# Designing a minibinder for a bacterial Fido domain-containing protein

The target is a bacterial Fido domain-containing protein, or one domain of it: MGAAPSVTRPLRFLSPEQIIAIHDTLLGATGGRGGGGHRGAAYEGVDAAAQAVKNSYYETLEELAAACAVYIVQGHVFAGGNKRTGAAAMLTFLRANGGRTAISADHLAAMMIELQRRAESGEDVGRLVRSIAADLARRPPRSRRPR

The starting binder has 94 residues: EKGIYKALFKMMGPNLNEKKALALLNAFFKFALIYAKDLMKQEGLSKEEAAKIGIEFFEGIMDDLIEVLDDKKLKKKMKKKTEEKKNEFEDYLD

Folding the sequences together gives this model.
């Protein structure tokens, strides 16, 4: 939305159920099965990640979307598929709230791999979120192939 | 420039056969229903208003998925299935 209406648009946060549904569908659809895991703990971890985004102090759509990805990956909320689920949750948050991104498939894949490595090294969550948000906000040169 | 989900679907790789594509369709239909129901509960939208927004949300995601598929027959099938689900959408909000 270009101009806000006279009523502030409420942000739409992802529920734990939506995040779990994303995870289960992506693993089934892509063949990369998550291994065994902490099924009961996975719900509590997913809920914790969802609440952390909701209760965060991030100010932009890109930061909030990035927080979805960071909390899912850093929290290891699933036995497997955290990168894919985090990416999908991030993009779903943007879509649900009118956000846009020009990120390519290659860039998205690299971003999620690097996020996992940085999170495992103990990097500060706020730094991870802001870095990913900056990548989401970038606009590549507009290009339709000439000819 | 719609296509926020194209990056995701391309990242998921070249192995989106018919079974996987239909599974994604069904999963995102479910997401769109949850989205519409939350609009009714939290924003007070009517069923008709919420359905319109939910249908547009679902269709946009399916357009992105269909665009990354290589198989022309599968694209046509997915478009048909998407339309069928759009026509059912409001009934699922009851």
């Amino acid at each position: 939305m270009g101009a806000a209406p006279s009523v502030t648009r409420p942000l739409r946060f992802l529920s734990p159920e939506q995040i779990i549904a994303i995870h289960d569908t992506l693993l089934g659809a892509t063949g990369g099965r998550g291994g065994g895991g902490h099924r009961g703990a996975a719900y509590e971890g997913v809920d914790a990640a969802a609440q952390a985004v909701k209760n965060s102090y991030y100010e932009t759509l890109e930061e909030l979307a990035a927080a979805c990805a960071v909390y899912i990956v850093q929290g290891h909320v699933f036995a497997g598929g955290n990168k894919r689920t985090g990416a999908a949750a991030m993009l779903t948050f943007l879509r649900a709230n009118g956000g846009r991104t020009a990120i390519s498939a290659d860039h998205l894949a690299a971003m999620m791999i690097e996020l996992q490595r940085r999170a495992e090294s103990g990097e500060d969550v706020g730094r991870l979120v802001r870095s990913i948000a900056a990548d989401l906000a970038r606009r590549p040169p507009r290009s339709r192939r000439p000819r | 420039e719609k296509g926020i989900y194209k990056a995701l679907f391309k990242m998921m790789g070249p192995n989106l056969n018919e079974k996987k594509a239909l599974a994604l369709l069904n999963a995102f239909f479910k997401f769109a229903l949850i989205y519409a129901k939350d609009l009714m509960k939290q924003e007070g939208l009517s069923k008709e208003e919420a359905a319109k927004i939910g249908i547009e949300f679902f269709e946009g995601i399916m357009d992105d998925l269909i665009e990354v598929l290589d198989d022309k027959k599968l694209k046509k099938k997915m478009k048909k299935k998407t339309e069928e689900k759009k026509n059912e959408f409001e009934d699922y909000l009851d």

The target site is mostly helical, taking in stretches from E17 to T30, R84 to A96 and A105 to A109, along with loop residues such as R12, R100 and I103. The binder faces it with three helices. The effect of each edit, like every structure described here, comes from computation and has not been measured.

1. In binder helix 2, F31 lies against the target's Q18, A21 and I22. What does F31->S do? Predicted binding stays about the same. Serine only grazes A21, I22 and T25, and binder E1 loses its salt bridge to target R100. The ring appears dispensable in this setting, though the contacts do not show why. Edits that bring no gain are not carried forward.

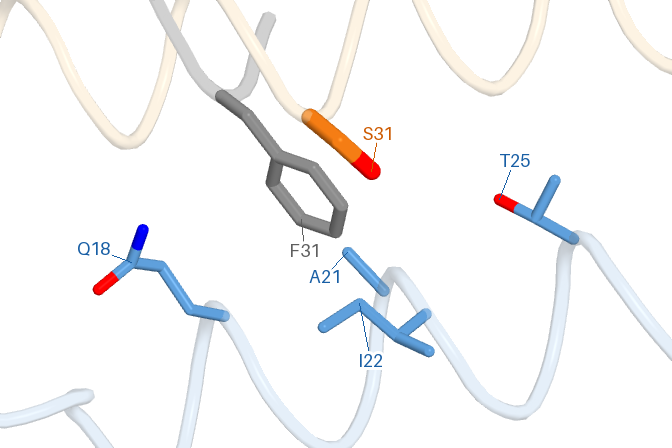
F31->S, with the old side chain in gray, the new one in orange and target Q18, A21, I22 and T25 in blue. Each close-up shows one of several predicted models, with close polar atoms joined by dashes; the text counts only contacts that most of the models share.

2. Binder A27, in helix 2, rests on target T25. How does A27->D fare? It makes no real difference to predicted binding. Aspartate still meets T25, so a charge seems tolerated beside this polar residue without adding anything.

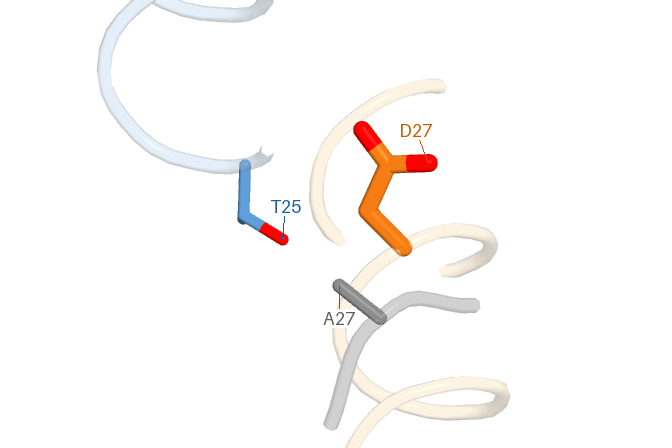
A27->D beside target T25.

3. E1, in the binder's opening loop, forms a salt bridge with target R100. What follows from E1->M? Binding is predicted to hold steady. Methionine gives up the bridge and just brushes target R95. A charge pair at a flexible chain end is probably worth little.

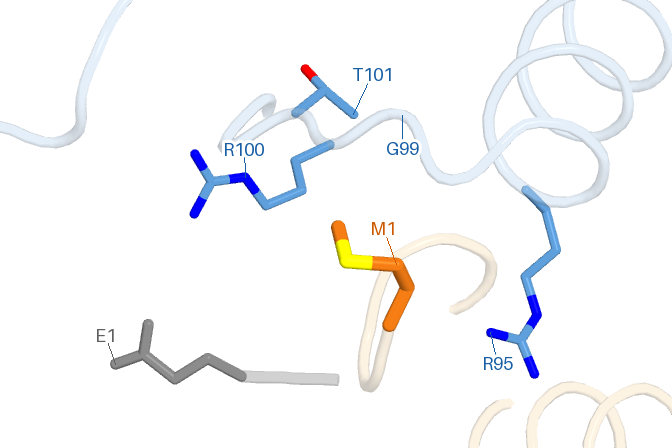
E1->M near target R95 and R100, with the old binder laid onto the new pose.

4. M12, in binder helix 1, touches target L26 and T30. What is the effect of M12->Y? The prediction is essentially unchanged. Tyrosine leans on target R84 instead, perhaps trading one contact surface for another of similar value.

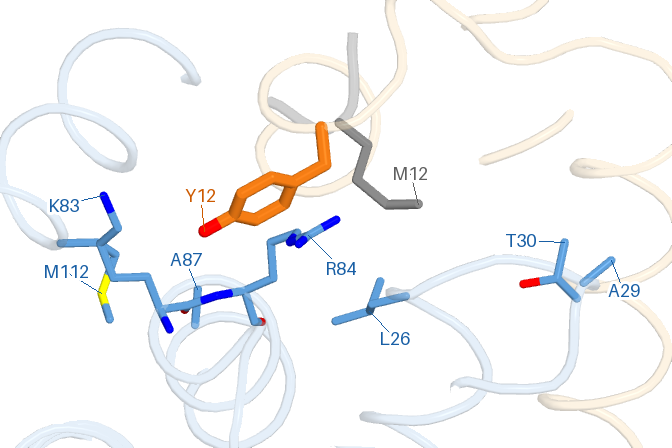
M12->Y among target residues including L26, T30 and R84.

5. K20, in binder helix 2, contacts target A29 and T30 and hydrogen-bonds to the A29 backbone. Does K20->R change anything? Modelled binding remains level. Arginine makes the same contacts and bond, as might be expected of another long, positively charged donor.

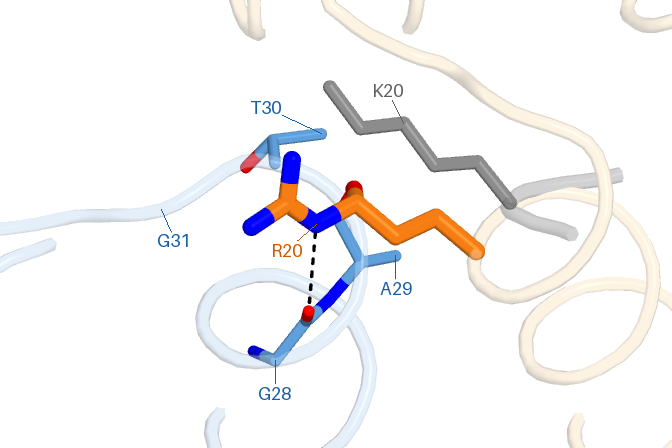
K20->R near target A29 and T30.

6. E56, in binder helix 3, hardly reaches target R95. What happens when E56->R reverses its charge? The edit is predicted to neither strengthen nor weaken binding. Arginine is just as marginal to R95, which may be why the charge matters little. The bridge from binder E1 to target R100 is lost.

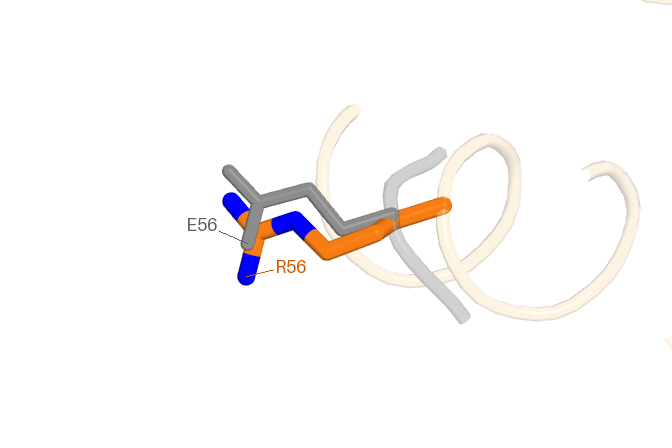
E56->R, with no target residue near enough to draw.

7. I34, in binder helix 2, sits against target Q18. How does I34->Y compare? The two designs are predicted to bind about equally. Tyrosine reaches target E17 as well, but covering more of these polar side chains probably offers little hydrophobic reward.

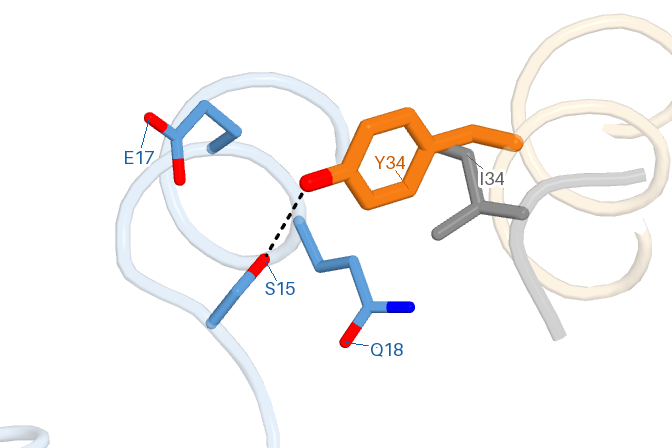
I34->Y with target S15, E17 and Q18.

8. Binder K20 still touches target A29 and T30 and bonds to the A29 backbone. What comes of K20->V? No appreciable change in binding is predicted. The short valine keeps only the nonpolar contact with A29, suggesting that the hydrogen bond contributes little.

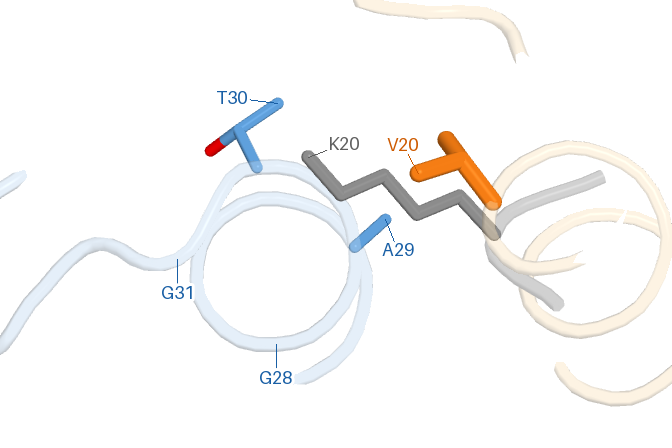
K20->V near target A29 and T30.

9. D38, in binder helix 2, has no consistent contact with the target. Where does D38->N lead? Predicted binding ends up much where it was. Asparagine skims target S15 and Q18, apparently too lightly to count, while binder E1 loses its bridge to target R100.

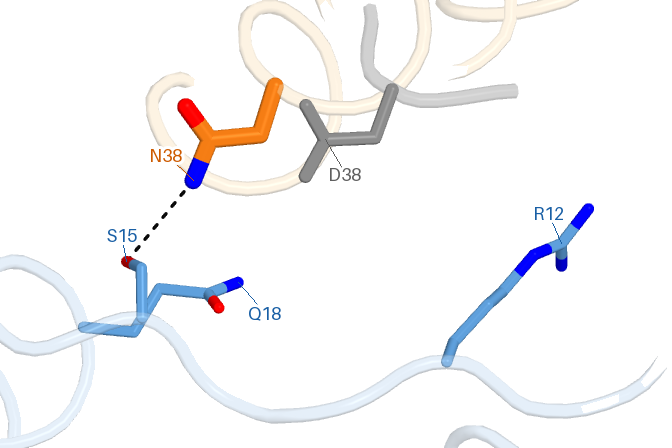
D38->N with target R12, S15 and Q18.

10. G60, in binder helix 3, makes only glancing contact with target R95. What does G60->Q bring? It leaves predicted binding about the same. Glutamine lies along R95 and hydrogen-bonds to it, and the bridge from binder E1 to target R100 disappears. The cost of ordering a flexible polar side chain and stripping its water may offset the new bond.

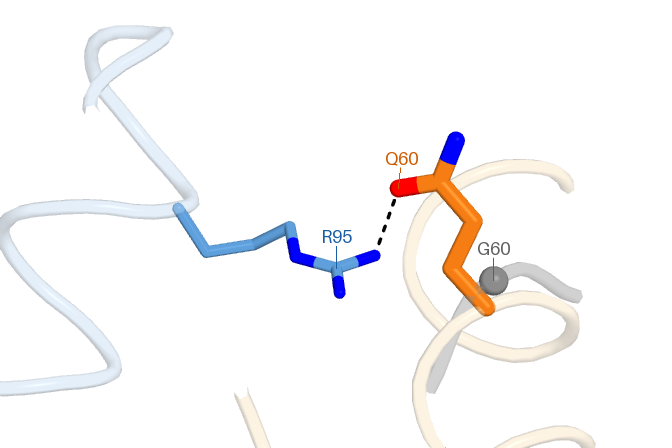
G60->Q beside target R95.

11. A7, in binder helix 1, nestles against target I103 and A105. How does the design respond to A7->W? The edit is predicted to weaken binding. The variant cannot be placed reliably on the target, so its contacts are unknown. Tryptophan is plausibly too bulky for the space alanine occupies. The starting sequence remains the best design so far.

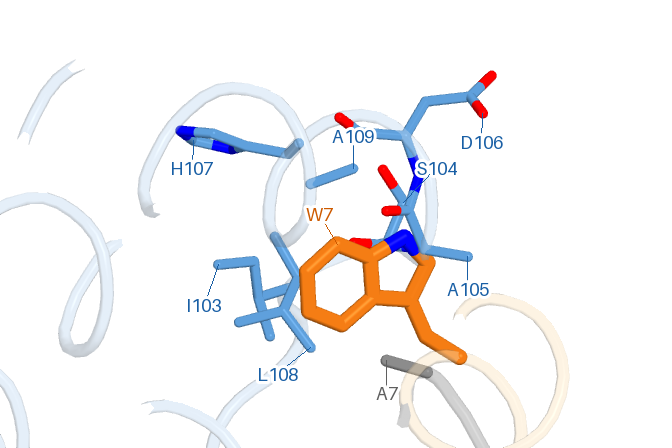
A7->W near target I103 to A109, with the variant laid onto the earlier design's pose.

12. F57, in binder helix 3, presses against target R95. What does F57->M do? It is predicted to strengthen binding, and this variant becomes the best design so far. Methionine touches both R95 and A96, and binder A23 gains contact with target A29. A flexible nonpolar chain may follow this surface better than a rigid ring, letting the binder settle closer.

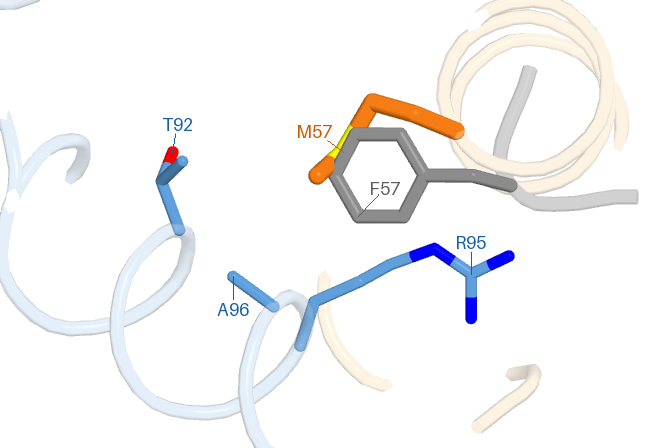
F57->M with target T92, R95 and A96.

13. Binder M57 now covers target R95 and A96. How does M57->D fare? Binding is predicted to weaken, so methionine stays. Aspartate forms a salt bridge with R95 but leaves A96, while binder F31 loses target A21 and binder Y35 loses A96. The charge pair seems a poor substitute for nonpolar packing here.

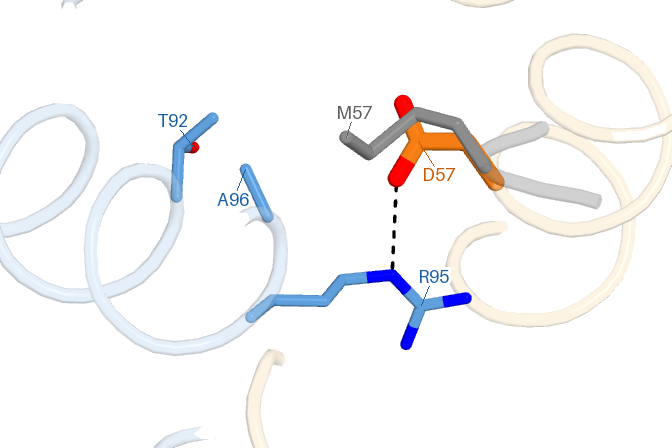
M57->D with target T92, R95 and A96.

14. In the best design so far, binder K20 only brushes target A29. What is the effect of K20->M? The prediction is weaker binding, and lysine is retained. Methionine contacts A29 and T30, but binder K10, A23 and M57 lose their contacts with target A105, A29 and R95, respectively. Since nonpolar valine is tolerated in the starting design, a shift in how this version sits is a likelier cause than the missing charge.

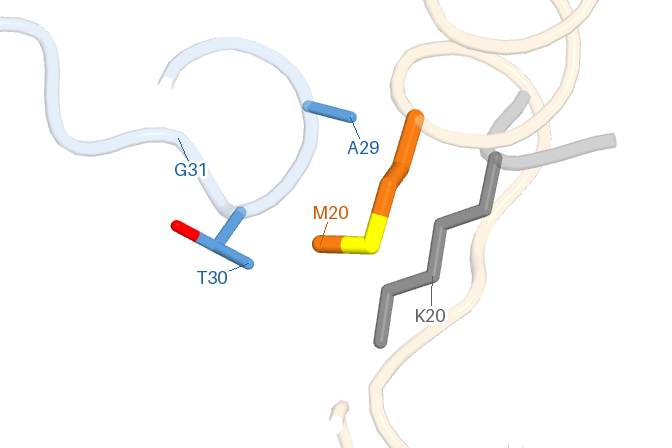
K20->M near target A29, T30 and G31.

15. F28, in binder helix 2, lies on target T25. What follows from F28->W? This step is predicted to strengthen binding greatly, and W28 joins M57 in the best design so far. Tryptophan keeps T25 and extends to target I22, although binder F31 loses target A21. The larger ring probably buries more hydrophobic surface on this target helix.

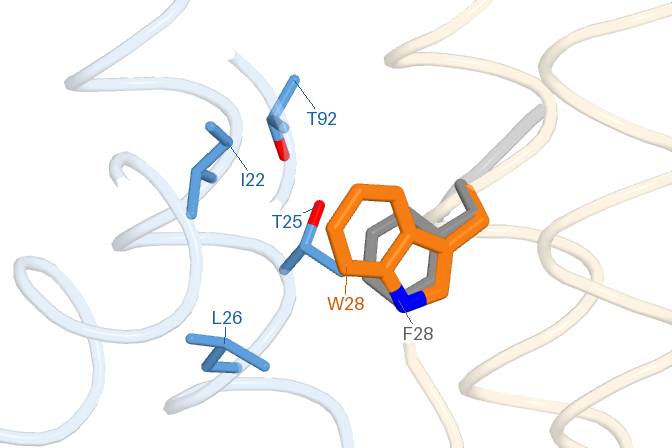
F28->W with target I22, T25, L26 and T92.

16. Next to W28, binder A27 still rests on target T25. How does A27->G compare? Stronger binding is predicted, and the edit is carried forward. The glycine backbone hydrogen-bonds to T25, binder F31 regains target A21, and binder E1 gains a backbone hydrogen bond with target R95. Glycine usually costs helix stability, but removing the side chain may allow a closer approach than alanine or aspartate does.

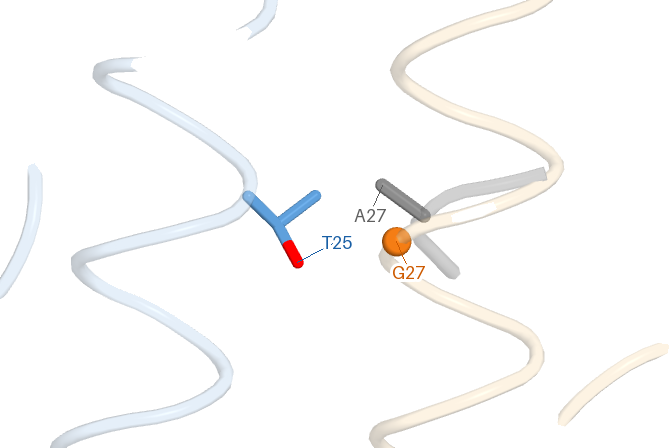
A27->G beside target T25.

17. Binder E1 now has that backbone hydrogen bond with target R95. What does E1->M do in this setting? Predicted binding hardly moves, so glutamate stays. Methionine loses the bond and only grazes target R100, and binder M12 parts from target T30. As in step 3, the chain end appears to matter little.

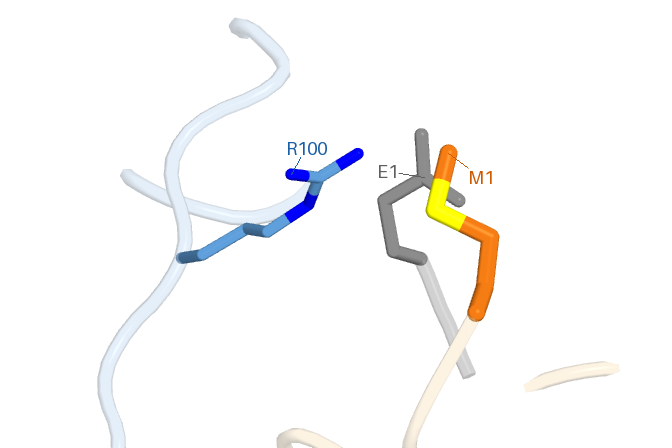
E1->M near target R100, with the old binder laid onto the new pose.

The best design overall comes from step 16 and carries F57->M, F28->W and A27->G. It is predicted to bind far more strongly than the start, and its interface is modelled with confidence.

Its sequence is: EKGIYKALFKMMGPNLNEKKALALLNGWFKFALIYAKDLMKQEGLSKEEAAKIGIEMFEGIMDDLIEVLDDKKLKKKMKKKTEEKKNEFEDYLD

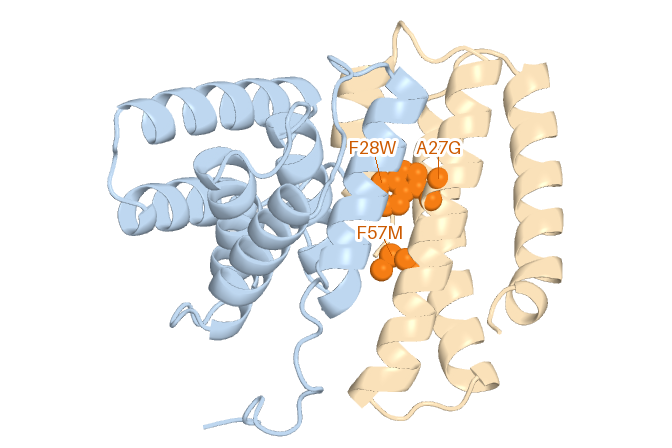
The final complex, with the target in pale blue, the binder in pale orange and side chains that differ from the start as orange spheres.

For this target, the predictions favor a close, largely nonpolar fit at three binder positions. They call for a large aromatic at 28, where tryptophan spans target I22 and T25, and a flexible nonpolar chain at 57, where methionine covers target R95 and A96. At 27 they prefer glycine against target T25, a benefit tested only with W28 and M57 present. Binder I4, Y5, L8 and M11 also line the interface, but no edit tests their importance.

The predictions argue against tryptophan at binder position 7, where small alanine fits, against aspartate at 57 despite its salt bridge, and against methionine at 20, at least alongside M57. The edits tried at 1, 12, 31, 34, 38, 56 and 60 make little difference. An added contact or hydrogen bond is therefore no guarantee of stronger predicted binding, and each is best judged together with what happens across the rest of the interface.